The target is a DUF3077 domain-containing protein, or possibly one domain of it: MSNDTFRFEAHQSLLELDAATTKMMMLVVAGEVSGCLWKEAFSRVGSAYTALASVVAGVQIDAMPALDGRSSDDLITPEK

The starting binder is an antibody Fv: VH: QITLKESGPTLVKPTQTLTLTCTFSGFELGEFTVMDSWIRQPPGKALEWLASIIVSIFKIYNPSLKSRLTVTKDTSKNQVVLTMTNMDPVDTATYYCARTTYDDEEYWGQGTLVTVSS VL: DIQMTQSPSSLSTSVGDRVTITCRASQDIDDHLAWYQQKPGKAPKLLIYDADDLYSGVASRFSGSGSGTDFTFTISSLQPEDVATYFCQQSKKLPFTFGQGTKLEIK

The site is largely helical. Heavy-chain CDR-H2 covers a hydrophobic patch formed by target M24, M25, V28, W38, F42 and V45, while CDR-H1 and CDR-H3 lie along the helix from target F42 to Y49. The light chain meets the target loop from V33 to G35 and the nearby K39. Residues are numbered sequentially along each chain. All structures and effects here come from computation, and none has been measured in an experiment. Each round is compared with the baseline, the best design up to that point.

What does light-chain S91D, in CDR-L3, do to the complex?

The predicted effect is neutral, and the starting design remains the baseline. Serine hydrogen-bonds to target S34 through the backbone, and aspartate keeps that bond while adding some packing on the same residue. A backbone bond plausibly depends little on the side chain.

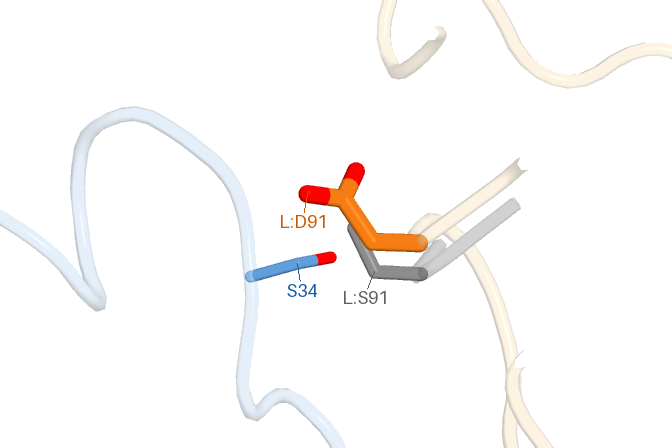
Light-chain S91D beside target S34, with the old side chain gray, the new one orange and the target blue, as in all close-ups. Dashes in these pictures mark polar contacts in a single prediction; the text counts only contacts that most of the models share.

How does the design fare with heavy-chain T100V in CDR-H3 and light-chain S91Q?

It is predicted to bind about as well, and neither substitution is kept. Heavy-chain position 100 only grazes target F42, whether it holds threonine or the similarly shaped valine. Light-chain Q91 preserves the backbone bond to target S34, again suggesting a tolerant position.

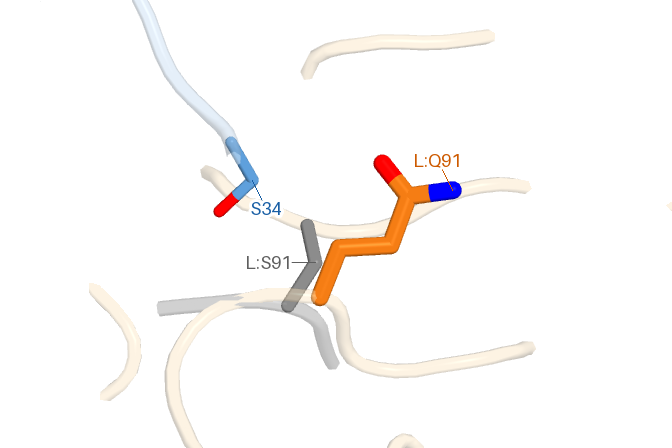
Light-chain S91Q next to target S34.

What follows from heavy-chain Y102I in CDR-H3 together with light-chain L94I in CDR-L3?

The pair is predicted to destabilize the complex and is dropped. In the baseline, the tyrosine lies against target F42, S43 and G46, and the leucine against target V33. The variant cannot be placed reliably on the target, so its contacts offer no explanation.

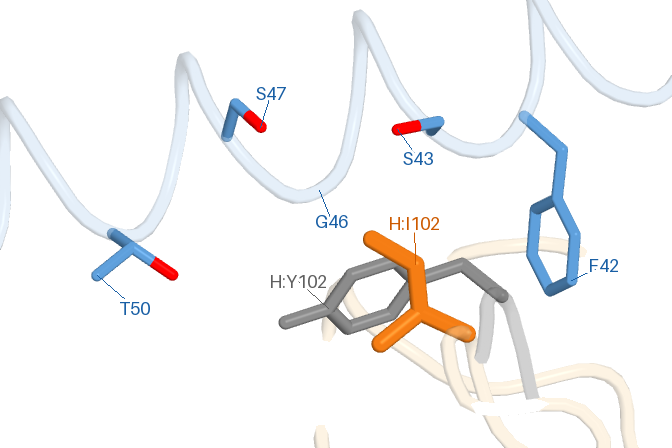
Heavy-chain Y102I with target F42, S43, G46, S47 and T50.

What about heavy-chain G30L in CDR-H1 with light-chain Y49D in the framework?

This variant is expected to be a stronger binder and becomes the baseline. The glycine has no lasting contact, whereas leucine reaches target T50. The tyrosine only brushes target K39, whereas aspartate forms a salt bridge with it, and heavy-chain D104 also settles against that lysine. Added nonpolar contact and charge pairing may both help, though their shares cannot be separated.

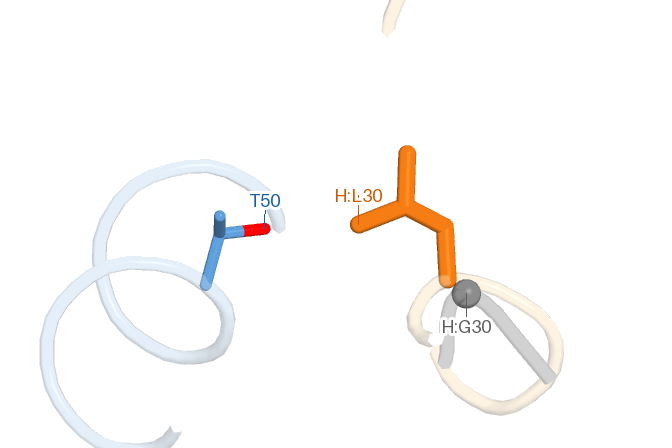
Heavy-chain G30L beside target T50.

How do heavy-chain V55M in CDR-H2 and light-chain K92T in CDR-L3 affect binding?

The design is predicted to bind worse, so the baseline stands. Methionine extends the valine's contact with target M24 to F42 and V45, while light-chain position 92 stays at the fringe of target G31 and S34. Elsewhere, light-chain H32 loses its hydrogen bond to target S34, a loss that may outweigh the extra packing.

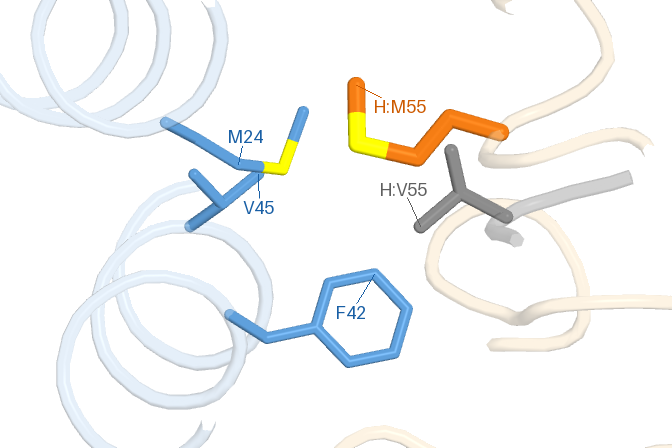
Heavy-chain V55M with target M24, F42 and V45.

What is the effect of light-chain L94F on its own?

The predicted effect is negative, and leucine stays. In this baseline it only skims target G31 and V33, while phenylalanine rests against both. The added contact does not explain the result, although a rigid ring may fit this loop less comfortably.

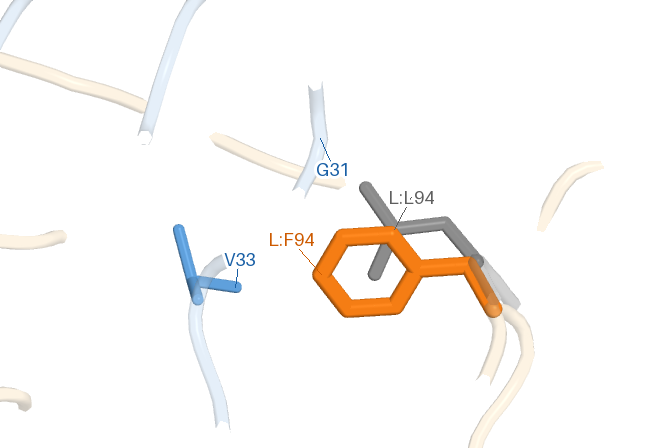
Light-chain L94F beside target G31 and V33.

What happens with heavy-chain V55S?

It is predicted to destabilize the complex greatly and is discarded. Valine sits against target M24, but serine holds no stable contact, and heavy-chain T33 also loses target F42 and V45. A small hydroxyl side chain is probably a poor partner for this hydrophobic patch. Together with the methionine variant, this suggests a preference for a compact nonpolar residue.

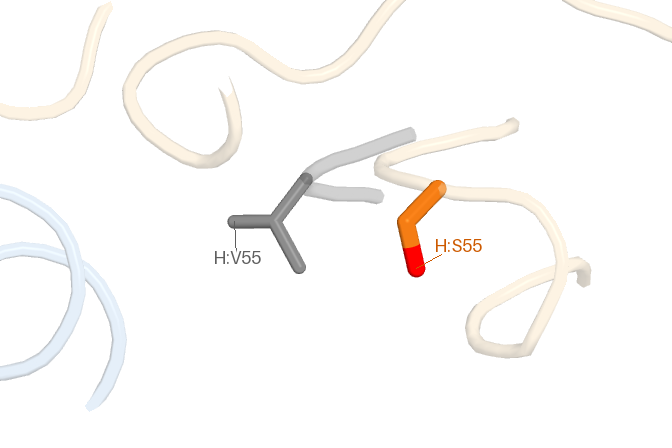
Heavy-chain V55S, with the old binder overlaid on the new pose and no target residue near enough to draw.

How does the complex respond to heavy-chain T33W in CDR-H1 and light-chain H32T in CDR-L1?

The variant is expected to be a much weaker binder and is set aside. Tryptophan keeps the contacts with target F42, V45 and G46, adds M24 and hydrogen-bonds to the F42 backbone. However, heavy-chain V55 loses target M24, and heavy-chain M35 loses target V33 and W38. Light-chain T32 touches target G35 and C36 but lacks the histidine's bond to S34. Crowding by the large ring, the missing bond or both could be responsible.

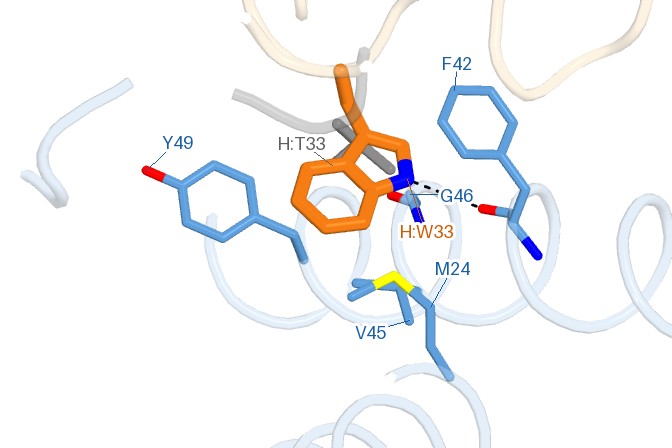
Heavy-chain T33W among target M24, F42, V45, G46 and Y49.

What does heavy-chain Y102A do?

Predicted binding is essentially unchanged, and the baseline keeps its tyrosine. The ring spans target F42, S43 and G46, while alanine reaches only F42, so the wider contact appears to add little. The earlier loss with heavy-chain Y102I may therefore reflect the branched shape of isoleucine or the accompanying light-chain L94I, more than the missing ring.

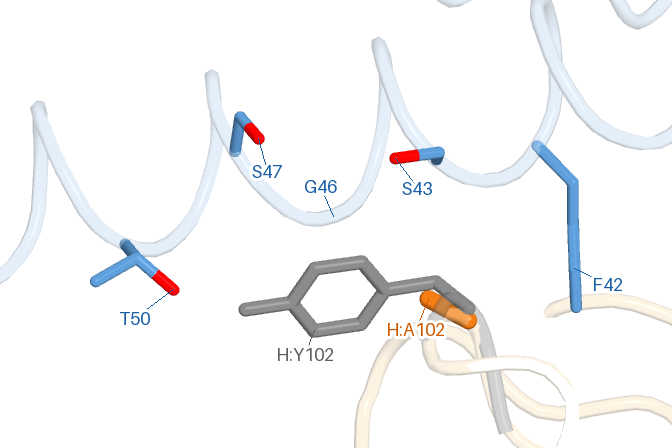
Heavy-chain Y102A with target F42, S43, G46, S47 and T50.

What comes of pairing heavy-chain V34S in CDR-H1 with light-chain H32E?

The pair is predicted to stabilize the complex, and both substitutions enter the baseline. Glutamate retains the histidine's hydrogen bond to target S34 and its contact with G35, and fits more closely against S34. A carboxylate is a good acceptor for a serine hydroxyl, which may help. Heavy-chain position 34 remains marginal to target F42, but its neighbors rearrange: heavy-chain T33 trades target F42 and V45 for Y49, and heavy-chain M35 trades target V33 for F42. Either substitution could supply the gain.

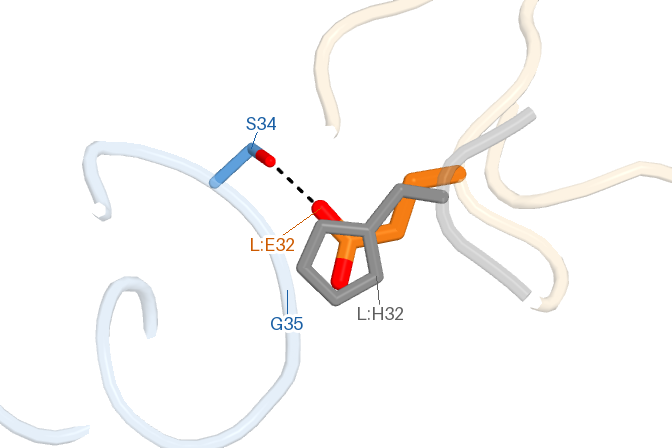
Light-chain H32E beside target S34 and G35.

How do heavy-chain T101W in CDR-H3 and light-chain D49E compare with that baseline?

Their predicted effect is negative, and neither is kept. Tryptophan, like threonine, hardly reaches target F42, and glutamate loses the aspartate's salt bridge to target K39. The binder also shifts, and heavy-chain Y102 loses a hydrogen bond to target T50. Charge pairing seems to need the proper geometry, which either the longer acid or the bulky ring could disturb.

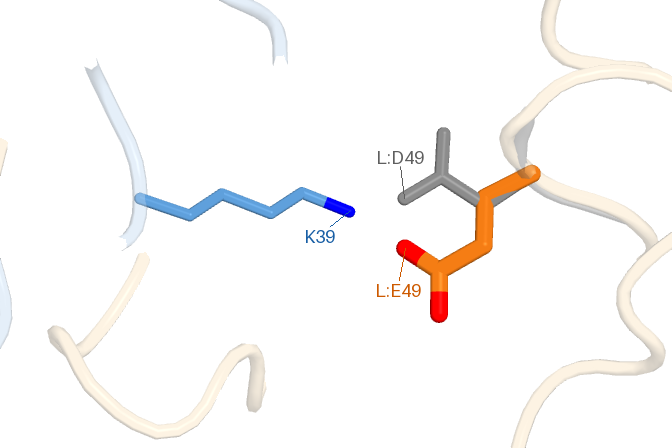
Light-chain D49E near target K39, with the old binder overlaid on the new pose.

What is the effect of heavy-chain L29Q, in CDR-H1?

The design is predicted to bind better and becomes the baseline. Leucine only grazes target Y49, and glutamine has no persistent contact, so the benefit is probably indirect. Heavy-chain L30 now lies against target Y49, heavy-chain E31 against target K80 and heavy-chain Y102 against target S47. The polar residue may let the loop settle so that its neighbors reach further.

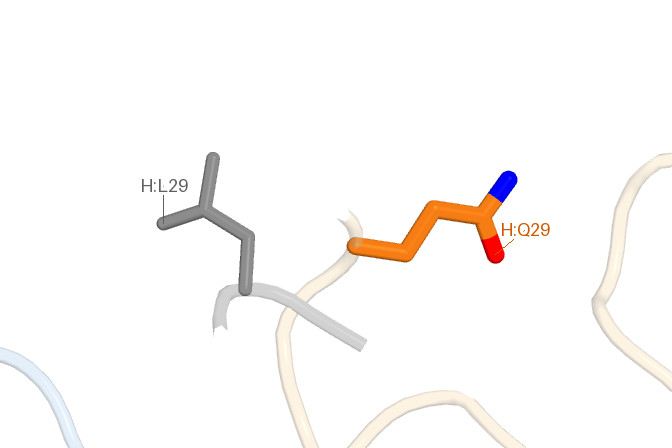
Heavy-chain L29Q, with no target residue near enough to draw.

What happens with heavy-chain I54M, in CDR-H2?

The variant is predicted to bind far worse, so isoleucine stays. Isoleucine contacts both target M24 and W38, whereas methionine keeps only W38. The binder shifts, separating heavy-chain V55 from target V45 and heavy-chain E31 from target K80, and new hydrogen bonds elsewhere do not compensate. Both side chains are hydrophobic, so shape is the likely difference.

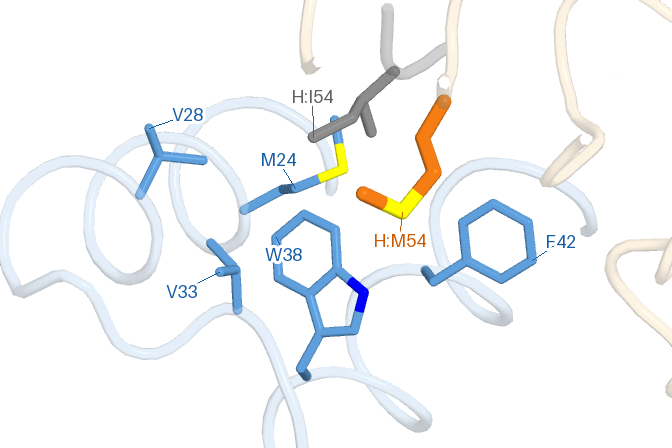
Heavy-chain I54M among target M24, V28, V33, W38 and F42.

How does the design fare with heavy-chain T33I and light-chain E32Q?

It is expected to be a weaker binder and is not carried forward. Isoleucine keeps target Y49 but loses G46, and glutamine keeps target G35 but loses the hydrogen bond to S34. Heavy-chain I54 also comes away from target M24. Either substitution may be at fault, although the loss of that bond echoes earlier rounds.

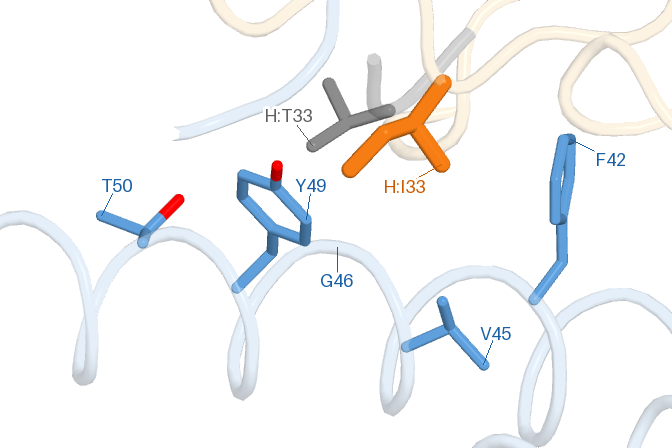
Heavy-chain T33I with target F42, V45, G46, Y49 and T50.

What do heavy-chain L30T and E31D, neighbors in CDR-H1, do together?

They are predicted to destabilize the complex, and the baseline is retained. The leucine rests on target Y49 and K80, while the glutamate lies against K80 and shares a backbone-to-backbone hydrogen bond with it. Neither replacement keeps a lasting contact. The shorter side chains probably cannot hold this loop against the target's C-terminal end.

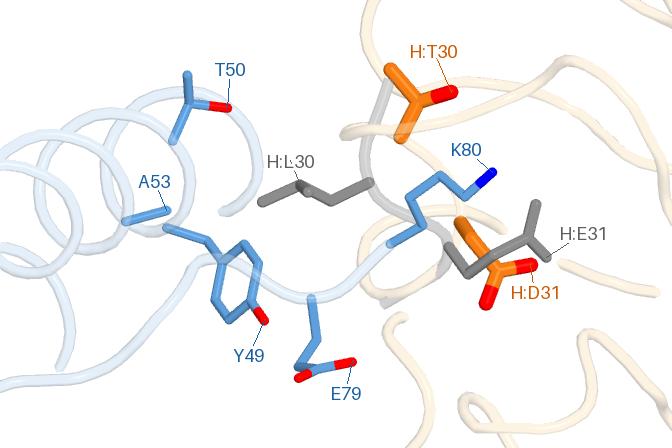
Heavy-chain L30T and E31D with target Y49, T50, A53, E79 and K80.

What results from heavy-chain T33S combined with heavy-chain I54V?

The predicted effect is strongly negative, and both are dropped. Threonine sits against target G46 and Y49, but serine only skims F42 and G46. Valine retains target M24 and W38 and adds F42. Meanwhile, heavy-chain L30, E31 and D104 lose their packing on target Y49, K80 and K39, respectively. Trimming both side chains may loosen the wider fit, though neither can be blamed alone.

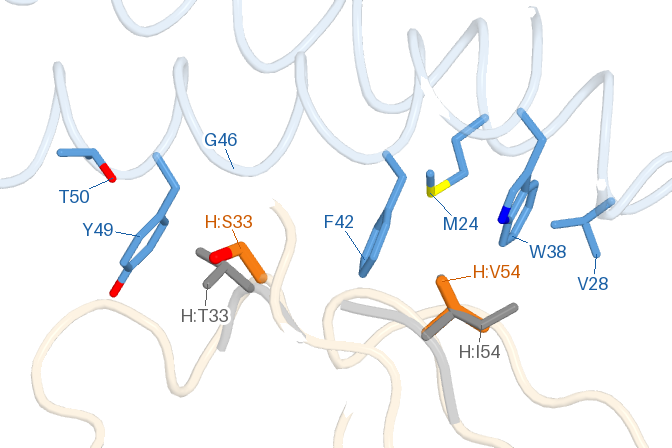
Heavy-chain I54V and T33S with target M24, V28, W38, F42, G46, Y49 and T50.

The best design overall is the baseline set by heavy-chain L29Q, which also carries heavy-chain G30L and V34S and light-chain H32E and Y49D. It is predicted to bind far better than the start, and its interface is modelled with confidence.

Its sequence is: VH: QITLKESGPTLVKPTQTLTLTCTFSGFEQLEFTSMDSWIRQPPGKALEWLASIIVSIFKIYNPSLKSRLTVTKDTSKNQVVLTMTNMDPVDTATYYCARTTYDDEEYWGQGTLVTVSS VL: DIQMTQSPSSLSTSVGDRVTITCRASQDIDDELAWYQQKPGKAPKLLIDDADDLYSGVASRFSGSGSGTDFTFTISSLQPEDVATYFCQQSKKLPFTFGQGTKLEIK

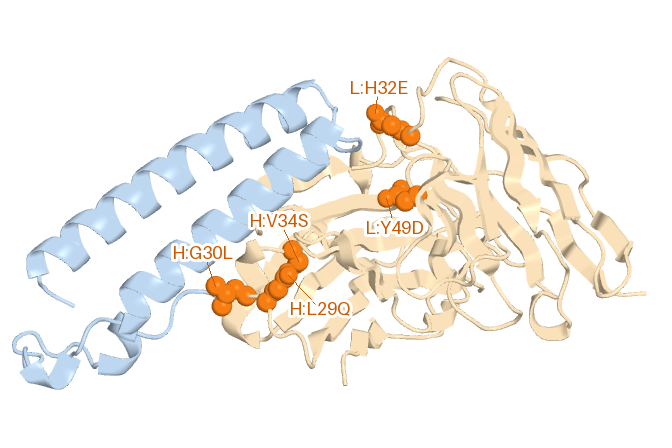
The whole final complex, with the target pale blue, the binder pale orange and the side chains that differ from the start as orange spheres.

The predictions favor closely fitted nonpolar side chains over the patch around target M24, W38 and F42. Heavy-chain I54 and V55 have the clearest support, since a single substitution at either can be very costly, and heavy-chain F58 covers the adjoining surface. In CDR-H1, the favored heavy-chain combination is a polar Q29, a leucine at 30 and glutamate at 31 to reach target Y49 and K80, and threonine at 33.

On the polar side, the predictions favor acidic residues around target K39, namely light-chain D49 and D50 and heavy-chain D104. They also favor a hydrogen-bond partner for target S34 at light-chain 32, with glutamate in the best design, and leucine at light-chain 94 beside target V33. Several of these preferences rest on paired substitutions or on contacts alone. Light-chain 91 tolerates the polar replacements tried, and heavy-chain 102 tolerates alanine.

The models argue against serine at heavy-chain 55, against adding bulk merely to gain contact, and against assuming that a chemically similar residue will fit the same way at heavy-chain 33 or 54 or light-chain 32 or 49.